Researcher: A methionine on a strand of the target, a YybH family protein from Cyclobacteriaceae, lies amid a hydrophobic patch bordered by acidic residues. A 63-residue minibinder lays its second and third helices across this site.

The target sequence is: MRPLEIFNPRIRKTYVVFVFLILTGLSSYAQTEDYKNELVTKWDSFISYWHEQDAEGCASFFLEDALHIAPEFPINDSREAIAEFYNFLFSNHSSSQYQHNIISIETLGEDILENGEFMVDWVRNDGSEWLFHARSLTHWVKNQGGDWKIKTLMFNSAPQQP

The starting binder is: MIEELEREIERAYERYRRRRGSDPKVDRAYGMFLSAVDLLKRGKVSEEFVRNAARAVEELIAR

In silico complex, binder last:
Amino acid sequence: MRPLEIFNPRIRKTYVVFVFLILTGLSSYAQTEDYKNELVTKWDSFISYWHEQDAEGCASFFLEDALHIAPEFPINDSREAIAEFYNFLFSNHSSSQYQHNIISIETLGEDILENGEFMVDWVRNDGSEWLFHARSLTHWVKNQGGDWKIKTLMFNSAPQQP
Amino acid sequence: MIEELEREIERAYERYRRRRGSDPKVDRAYGMFLSAVDLLKRGKVSEEFVRNAARAVEELIAR
């Protein structure tokens, strides 16, 4: 290879621009998928506590001063209040099945805003069943240890599936 | 209309900030409200979702 071909500015400029565009796109896509995979792992762990009816375990995913905004309930504005809310739900039901779906995520600086949905197939203490389906908005932050915690969770009822 | 609600909540938030200063919980609820409005404009959530976010701002301001 001749030295003059290596120093051709037009060829190098075109190649550098093309590689830069590809790497920028791949890096952005990979970071988004990494965040989504991290949140799926968090929700899988949350669901494990939910199926054990472990209110404290579920609440441990929230910051100490987190907001939990459920429809038609007073806002729960601490981890302790959130645990009491989950314990209230679990004590009024014999079992349930929780499913969570991340619809999309967006970055807010170093934080993540998650647009999601969830469904709970509840079995009441008298054996009757009902489905709660919700759309959710979850604000995730990394704590000092690098672990994702919920800063704010808000949700509303969504139309039920047949 | 959601534009009217957006203005009402903005005024309530600014009035709160002016009188009582910054509160992390009120600030976070207002941030969620703005995010909910943006998602509504993109067709991702319902107006009821945004009204619940507005309710959360008002509830925290009242505390």
């Amino acid at each position: 290879m001749r030295p003059l071909e290596i120093f051709n500015p037009r060829i190098r400029k075109t190649y550098v621009v093309f590689v830069f565009l590809i790497l920028t796109g791949l890096s952005s896509y990979a970071q988004t998928e990494d965040y989504k995979n991290e949140l799926v792992t968090k929700w899988d762990s949350f669901i494990s506590y939910w199926h054990e009816q472990d209110a404290e375990g579920c609440a441990s995913f929230f910051l100490e001063d987190a907001l939990h905004i459920a429809p038609e309930f007073p806002i729960n504005d601490s981890r302790e209040a959130i645990a009491e809310f989950y314990n209230f739900l679990f004590s009024n039901h014999s079992s349930s099945q929780y499913q969570h779906n991340i619809i999309s995520i967006e970055t807010l600086g170093e934080d993540i805003l998650e647009n999601g949905e969830f469904m709970v197939d509840w079995v009441r203490n008298d054996g009757s069943e009902w489905l709660f389906h919700a759309r959710s908005l979850t604000h995730w932050v990394k704590n000092q240890g690098g672990d994702w915690k919920i800063k704010t969770l808000m949700f509303n009822s969504a139309p039920q599936q047949p | 209309m959601i534009e009217e609600l957006e203005r009402e909540i903005e005024r309530a938030y600014e009035r709160y900030r002016r009188r009582r200063g910054s509160d992390p919980k009120v600030d976070r609820a207002y941030g969620m409200f703005l995010s909910a409005v943006d998602l509504l404009k993109r067709g991702k959530v319902s107006e009821e979702f945004v009204r619940n976010a507005a309710r959360a701002v008002e509830e925290l301001i009242a505390r």

Modeller: Every structure and binding effect here comes from computation, not measurement. Each design is compared with the parent sequence, meaning the best binder so far.

Researcher: The binder's Ala53, in helix 3, rests against that methionine, the target's Met154. Is there any binding penalty from methionine in place of Ala53?

Modeller: Yes, a large predicted penalty. The binder no longer settles into a reliable position on the target. Alanine probably lets the helix lie close to the strand, leaving no room for a long side chain. Ala53 stays.

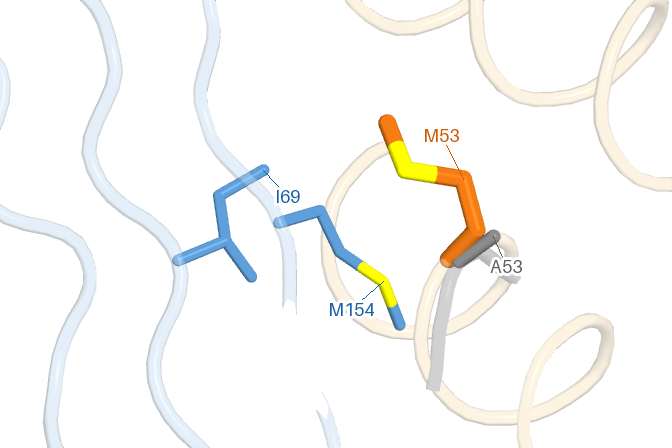
Methionine in place of Ala53 near target Ile69 and Met154, with the old side chain gray, the new one orange and target residues blue. Only one of the repeated predictions is pictured each time, with dashes for its possible hydrogen bonds; the text follows the consensus of the predictions, so the two can differ.

Researcher: Take threonine in place of Ile2, asparagine in place of Asp38 and aspartate in place of Glu48. Ile2 in helix 1 has no lasting target contact, Asp38 in helix 2 lies near target Glu106, and Glu48 in helix 3 grazes target Asn156. Should I expect a boost in binding?

Modeller: Yes, a boost is predicted, and all three mutations are carried forward. Asp48 makes a backbone hydrogen bond to Asn156, while Thr2 and Asn38 have no steady partners. Removing a negative charge beside Glu106 may relieve repulsion, but no single mutation can take the credit.

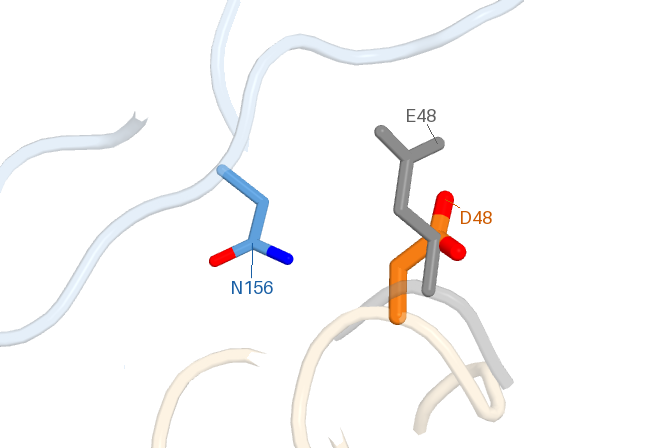
Aspartate in place of Glu48, beside target Asn156.

Researcher: Met32 in helix 2 lies against target Leu137, Thr152 and Met154. Would a design with phenylalanine in place of Met32 be preferred over the parent sequence?

Modeller: Yes, it is predicted to bind better and becomes the parent sequence. Phe32 keeps those partners and adds target His139, so the ring probably fills this surface more completely. Other contacts rearrange: binder Leu39 gains target Leu113, for instance, while binder Leu60 loses target Ile75.

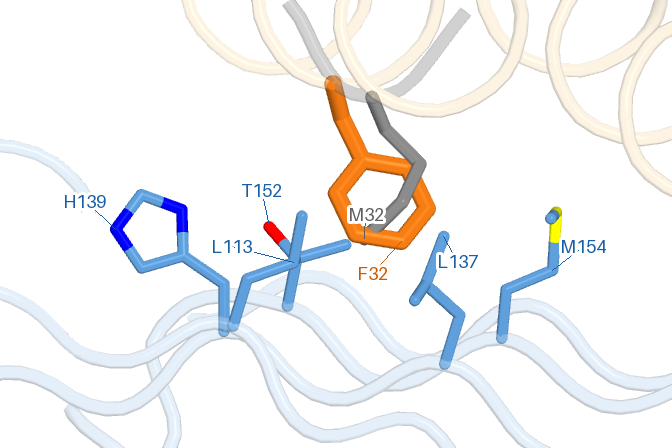
Phenylalanine in place of Met32, among target Leu113, Leu137, His139, Thr152 and Met154.

Researcher: Ala29 in helix 2 just brushes target Leu67. With isoleucine in place of Ala29, does the binder hold more tightly?

Modeller: No, predicted binding is essentially unchanged. Ile29 settles against Leu67 and binder Leu60 regains target Ile75, but the extra contact brings no evident benefit. Ala29 stays.

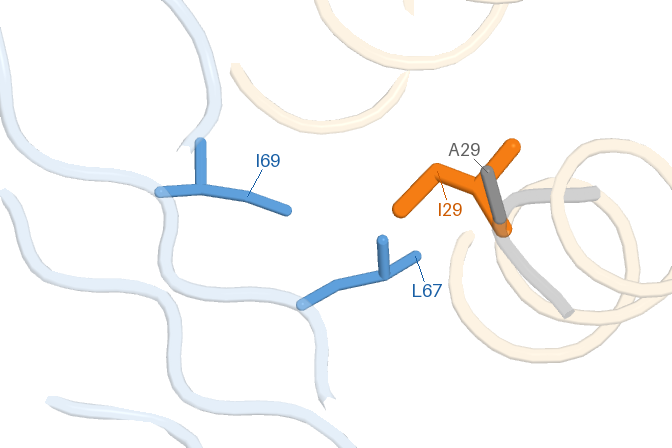
Isoleucine in place of Ala29, near target Leu67 and Ile69.

Researcher: Arg42 in helix 2 forms a salt bridge with target Glu106. Does phenylalanine in place of Arg42 disrupt association?

Modeller: Yes, modelled association is badly disrupted. Phe42 finds no stable contact with the target. The likely cost is the lost charge pair, which a neutral ring cannot supply. Arg42 is retained.

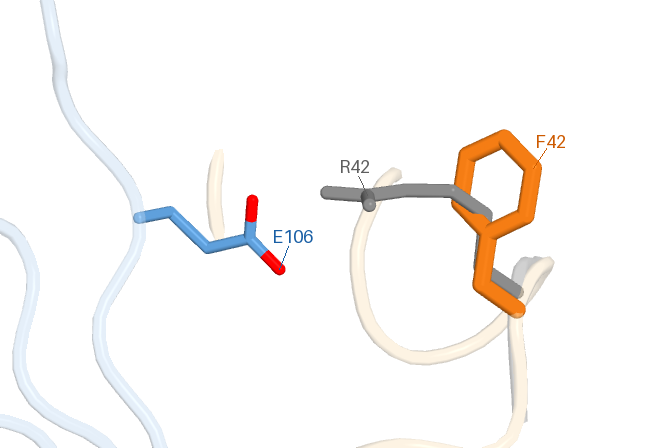
Phenylalanine in place of Arg42, with target Glu106.

Researcher: Ala36 in helix 2 lightly touches target Leu137. What would you expect from threonine in place of Ala36?

Modeller: Expect stronger binding, probably, so Thr36 joins the parent sequence. It skims target Leu137 and Met154, and binder Asn52 recovers a hydrogen bond to the backbone of target Phe155. A little more bulk may improve the fit, though such light contacts explain the gain only partly.

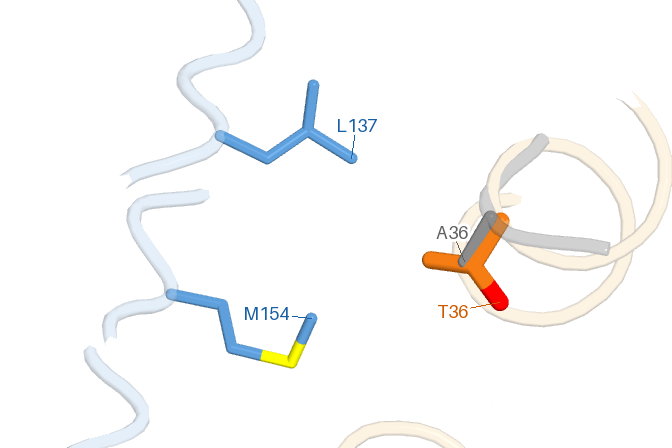
Threonine in place of Ala36, near target Leu137 and Met154.

Researcher: The binder's Phe32 covers target Leu137, His139, Thr152 and Met154. Any penalty from isoleucine in place of Phe32?

Modeller: Yes, a penalty is predicted. Ile32 loses His139 and keeps the rest, much like the original methionine. That suggests the ring's reach matters beyond simply being hydrophobic. Phe32 stays.

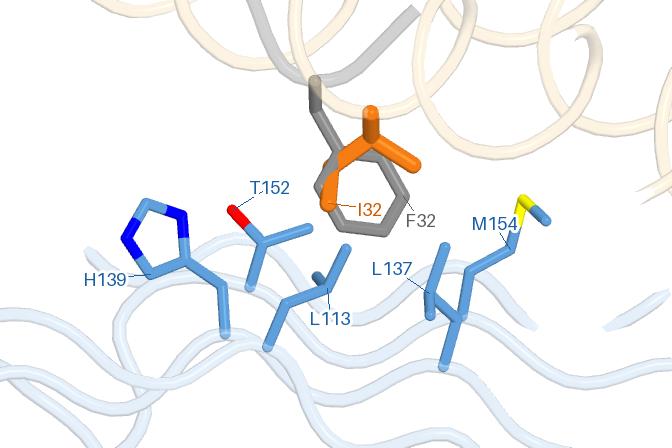
Isoleucine in place of Phe32, among target Leu113, Leu137, His139, Thr152 and Met154.

Researcher: Phe49 in helix 3 sits on target Arg135, Ser136, Leu137, Met154 and Asn156. Should I expect arginine in place of Phe49 to boost binding?

Modeller: No, expect a steep decline. No dependable bound arrangement emerges. Arginine would probably bury a charge on a largely hydrophobic patch, close to the target's positive Arg135. Phe49 is kept.

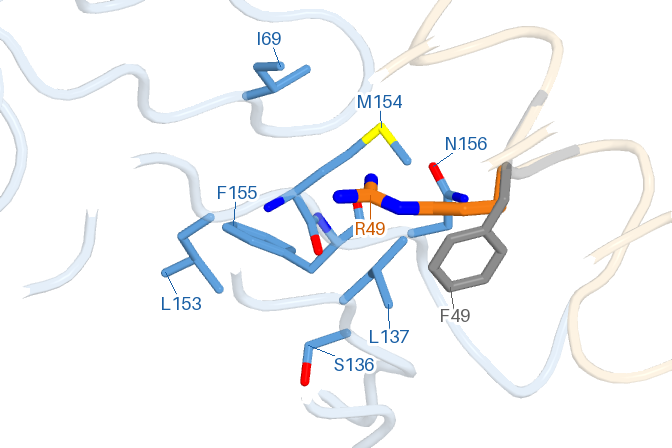
Arginine in place of Phe49, overlaid on the parent sequence's pose, near target Ser136, Leu137, Met154 and Asn156.

Researcher: Consider arginine in place of Lys25, tyrosine in place of Arg42 and alanine in place of Glu59. Lys25 in helix 2 pairs with target Asp77 and hydrogen-bonds to its backbone, and Arg42 pairs with target Glu106. Glu59 in helix 3 lies against target Pro74 and Ile75, hydrogen-bonding to the latter's backbone. Would this design be preferred?

Modeller: No, the parent sequence is predicted to bind far better and stays. Arg25 preserves the Asp77 interactions, but Tyr42 loses the salt bridge and Ala59 hardly reaches Ile75. Binder Lys44 picks up Glu106, apparently without compensating. The result fits the earlier loss of Arg42, though the other mutations may contribute.

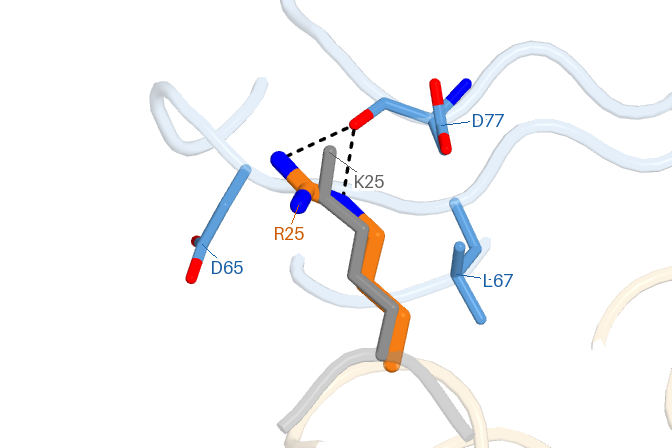
Arginine in place of Lys25, near target Asp65, Leu67 and Asp77.

Researcher: Now take leucine in place of Phe32, leucine in place of Val45 and tyrosine in place of Glu59. Phe32 spans the patch by target His139, Val45 in a loop has no regular partner, and Glu59 holds target Pro74 and Ile75. Does this design bind more tightly?

Modeller: No, computed binding is much weaker, and none is kept. Leu32 loses target His139 and Thr152, Leu45 only grazes target Leu137, and Tyr59 touches Ile75 without the hydrogen bond. Losses at both 32 and 59 are plausible causes.

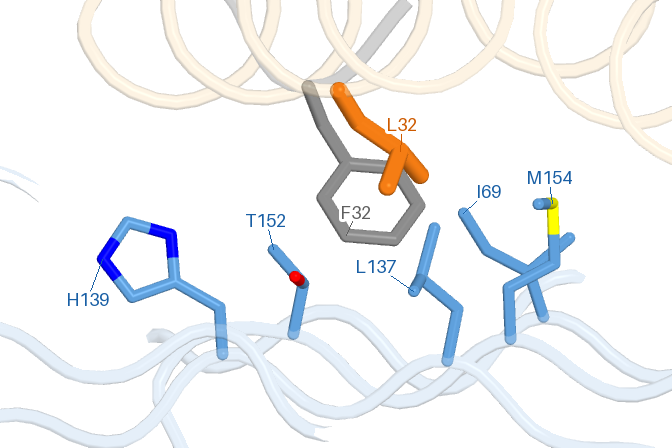
Leucine in place of Phe32, among target Ile69, Leu137, His139, Thr152 and Met154.

Researcher: What about leucine in place of Lys25, asparagine in place of Asp48 and arginine in place of Glu59? The old residues hydrogen-bond to target Asp77, Asn156 and Ile75, respectively. Is association disrupted?

Modeller: Yes, severely in the prediction, so the parent sequence stands. Each new residue still touches its partner, Asn48 only faintly, but those hydrogen bonds and Lys25's salt bridge disappear. Binder Asn52 and Arg55 also lose their bonds to the target backbone. The damage probably reflects several of these polar losses.

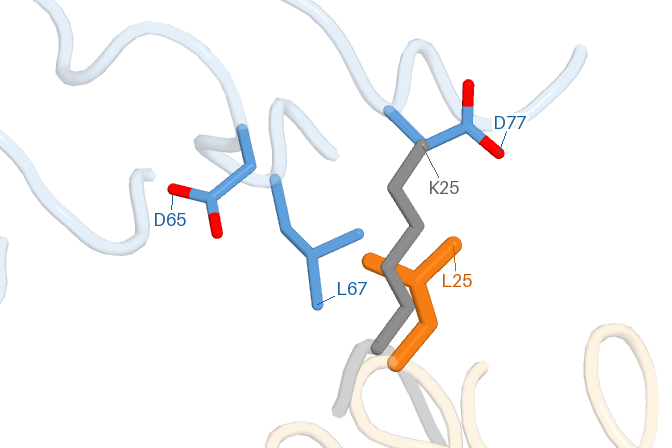
Leucine in place of Lys25, near target Asp65, Leu67 and Asp77.

Researcher: Suppose we have arginine in place of Lys25, tyrosine in place of Asp48 and asparagine in place of Arg63. Lys25 and the terminal Arg63 both pair with target Asp77, and Asp48 bonds to target Asn156. What would you expect?

Modeller: Expect weaker binding, likely, so these are set aside. Arg25 keeps its salt bridge but loses the backbone bond, Tyr48 meets Asn156 without a hydrogen bond, and Asn63 lets go of Asp77. Binder Asn52 and Arg55 again release the target backbone. These effects cannot be separated here.

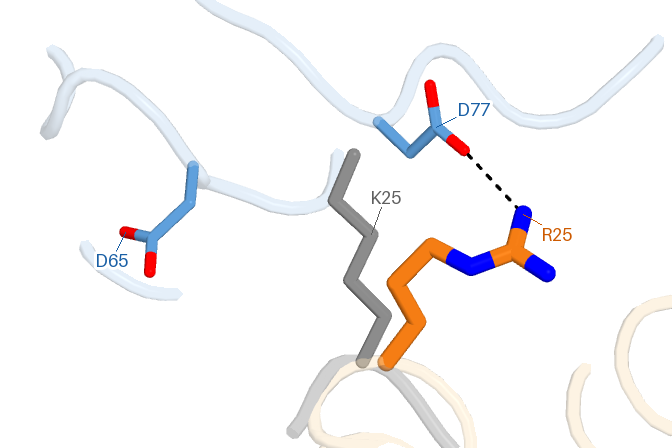
Arginine in place of Lys25, with target Asp65 and Asp77.

Researcher: The binder's Phe49 reaches from target Arg135, Ser136 and Leu137 across to Met154 and Asn156. Any penalty from leucine in place of Phe49?

Modeller: None is predicted, and no bonus either. Leu49 lies on target Met154, Phe155 and Asn156, while binder Thr36 closes onto Leu137. Set beside the arginine result, this suggests the position needs a hydrophobic side chain but not necessarily a ring. Phe49 stays.

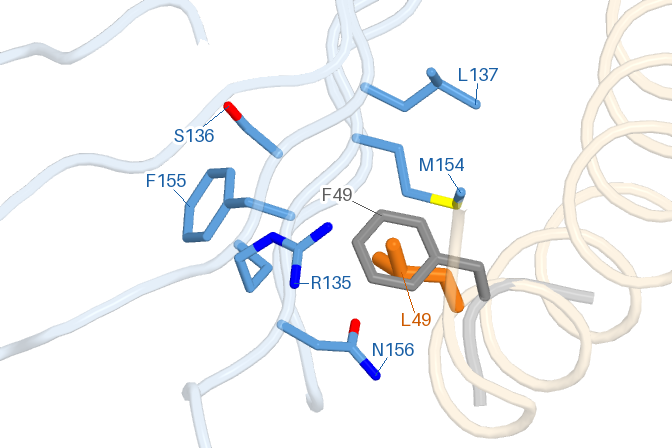
Leucine in place of Phe49, among target Arg135, Ser136, Leu137, Met154, Phe155 and Asn156.

Researcher: The binder's Arg63 has that salt bridge to target Asp77. Should I expect a boost from tyrosine in place of Arg63?

Modeller: No, expect a decline. Tyr63 makes no lasting contact. As a lone mutation, it suggests the charge pair matters even at the chain's end, consistent with the Asn63 design. Arg63 remains.

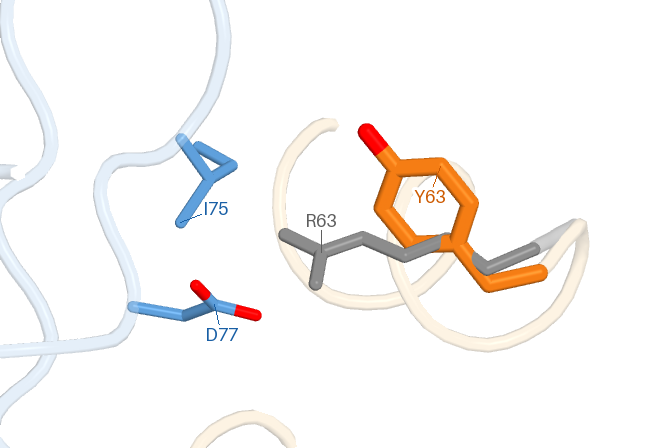
Tyrosine in place of Arg63, with target Ile75 and Asp77.

Researcher: Take threonine in place of Lys25, isoleucine in place of Thr36 and leucine in place of Glu59. Lys25 pairs with target Asp77, Thr36 skims target Leu137 and Met154, and Glu59 bonds to target Ile75. Would this design be preferred?

Modeller: No, the parent sequence binds far better in the model and is retained. Ile36 makes fuller contact, but Thr25 gives up the salt bridge, Leu59 loses the hydrogen bond, and the binder shifts on the target. Lost polar anchors or crowding at 36 could be responsible.

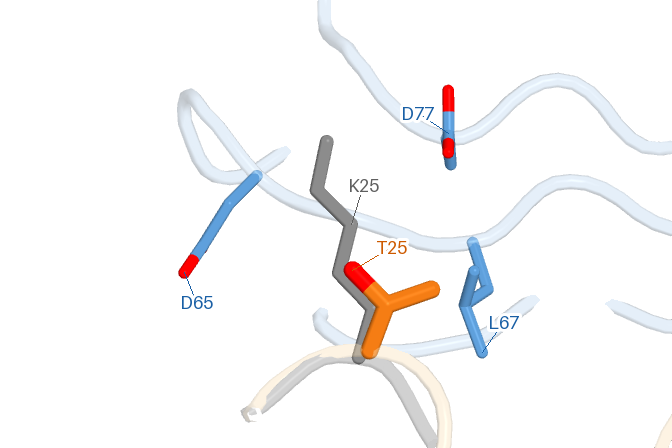
Threonine in place of Lys25, near target Asp65, Leu67 and Asp77.

Researcher: Asn52 in helix 3 touches target Met154 and hydrogen-bonds to target Asn156 and the Phe155 backbone. With glutamate in place of Asn52, is binding tighter?

Modeller: No, computed binding is about the same. Glu52 keeps Met154 and Asn156, loses the Phe155 bond and gains target Ile69, perhaps an even trade. Asn52 stays.

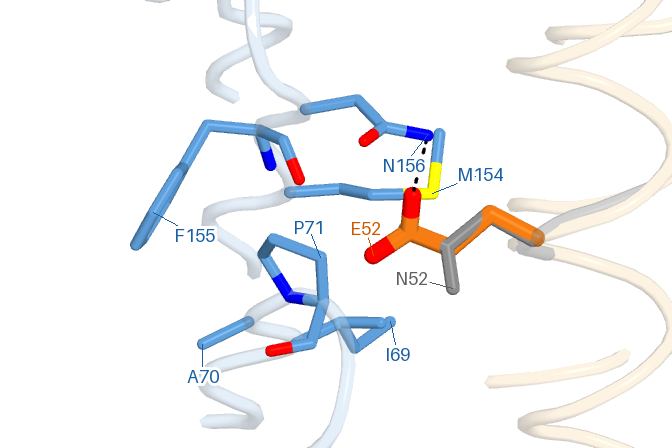
Glutamate in place of Asn52, near target Ile69, Met154, Phe155 and Asn156.

Researcher: Which design is best overall?

Modeller: The one carrying Thr2, Phe32, Thr36, Asn38 and Asp48. It is predicted to bind far better than the starting binder, with a confidently modelled interface.

Its sequence is: MTEELEREIERAYERYRRRRGSDPKVDRAYGFFLSTVNLLKRGKVSEDFVRNAARAVEELIAR

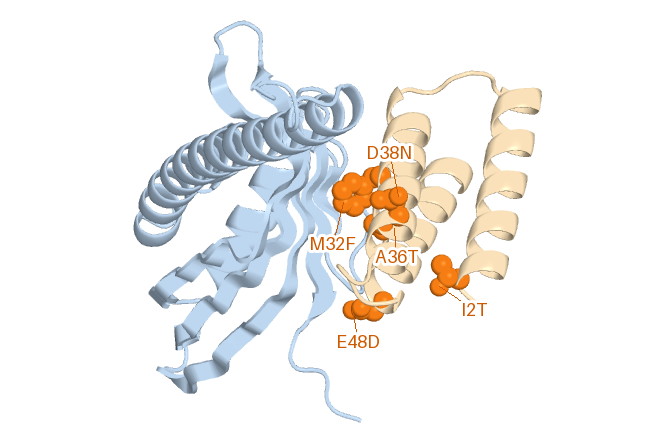
The whole final complex, with the target pale blue, the binder pale orange and side chains that differ from the start as orange spheres.

Researcher: So what does this target want from a binder?

Modeller: The predictions favor a closely fitted hydrophobic centre over target Leu137 and Met154. On the binder, that means phenylalanine at 32 reaching target His139, phenylalanine or leucine at 49, threonine at 36 and a small alanine at 53.

Around it, they favor positive charges facing the target's acids: Arg42 for Glu106, and Arg63 for Asp77. A positive residue at 25, neutral Asn38, Asp48 bonding to target Asn156 and Glu59 bonding to the target's Ile75 backbone also look useful, though that evidence comes only from combined mutations. The predictions argue against bulk at 53, a buried positive charge at 49, smaller aliphatic residues at 32, and trading the rim's salt bridges for uncharged side chains.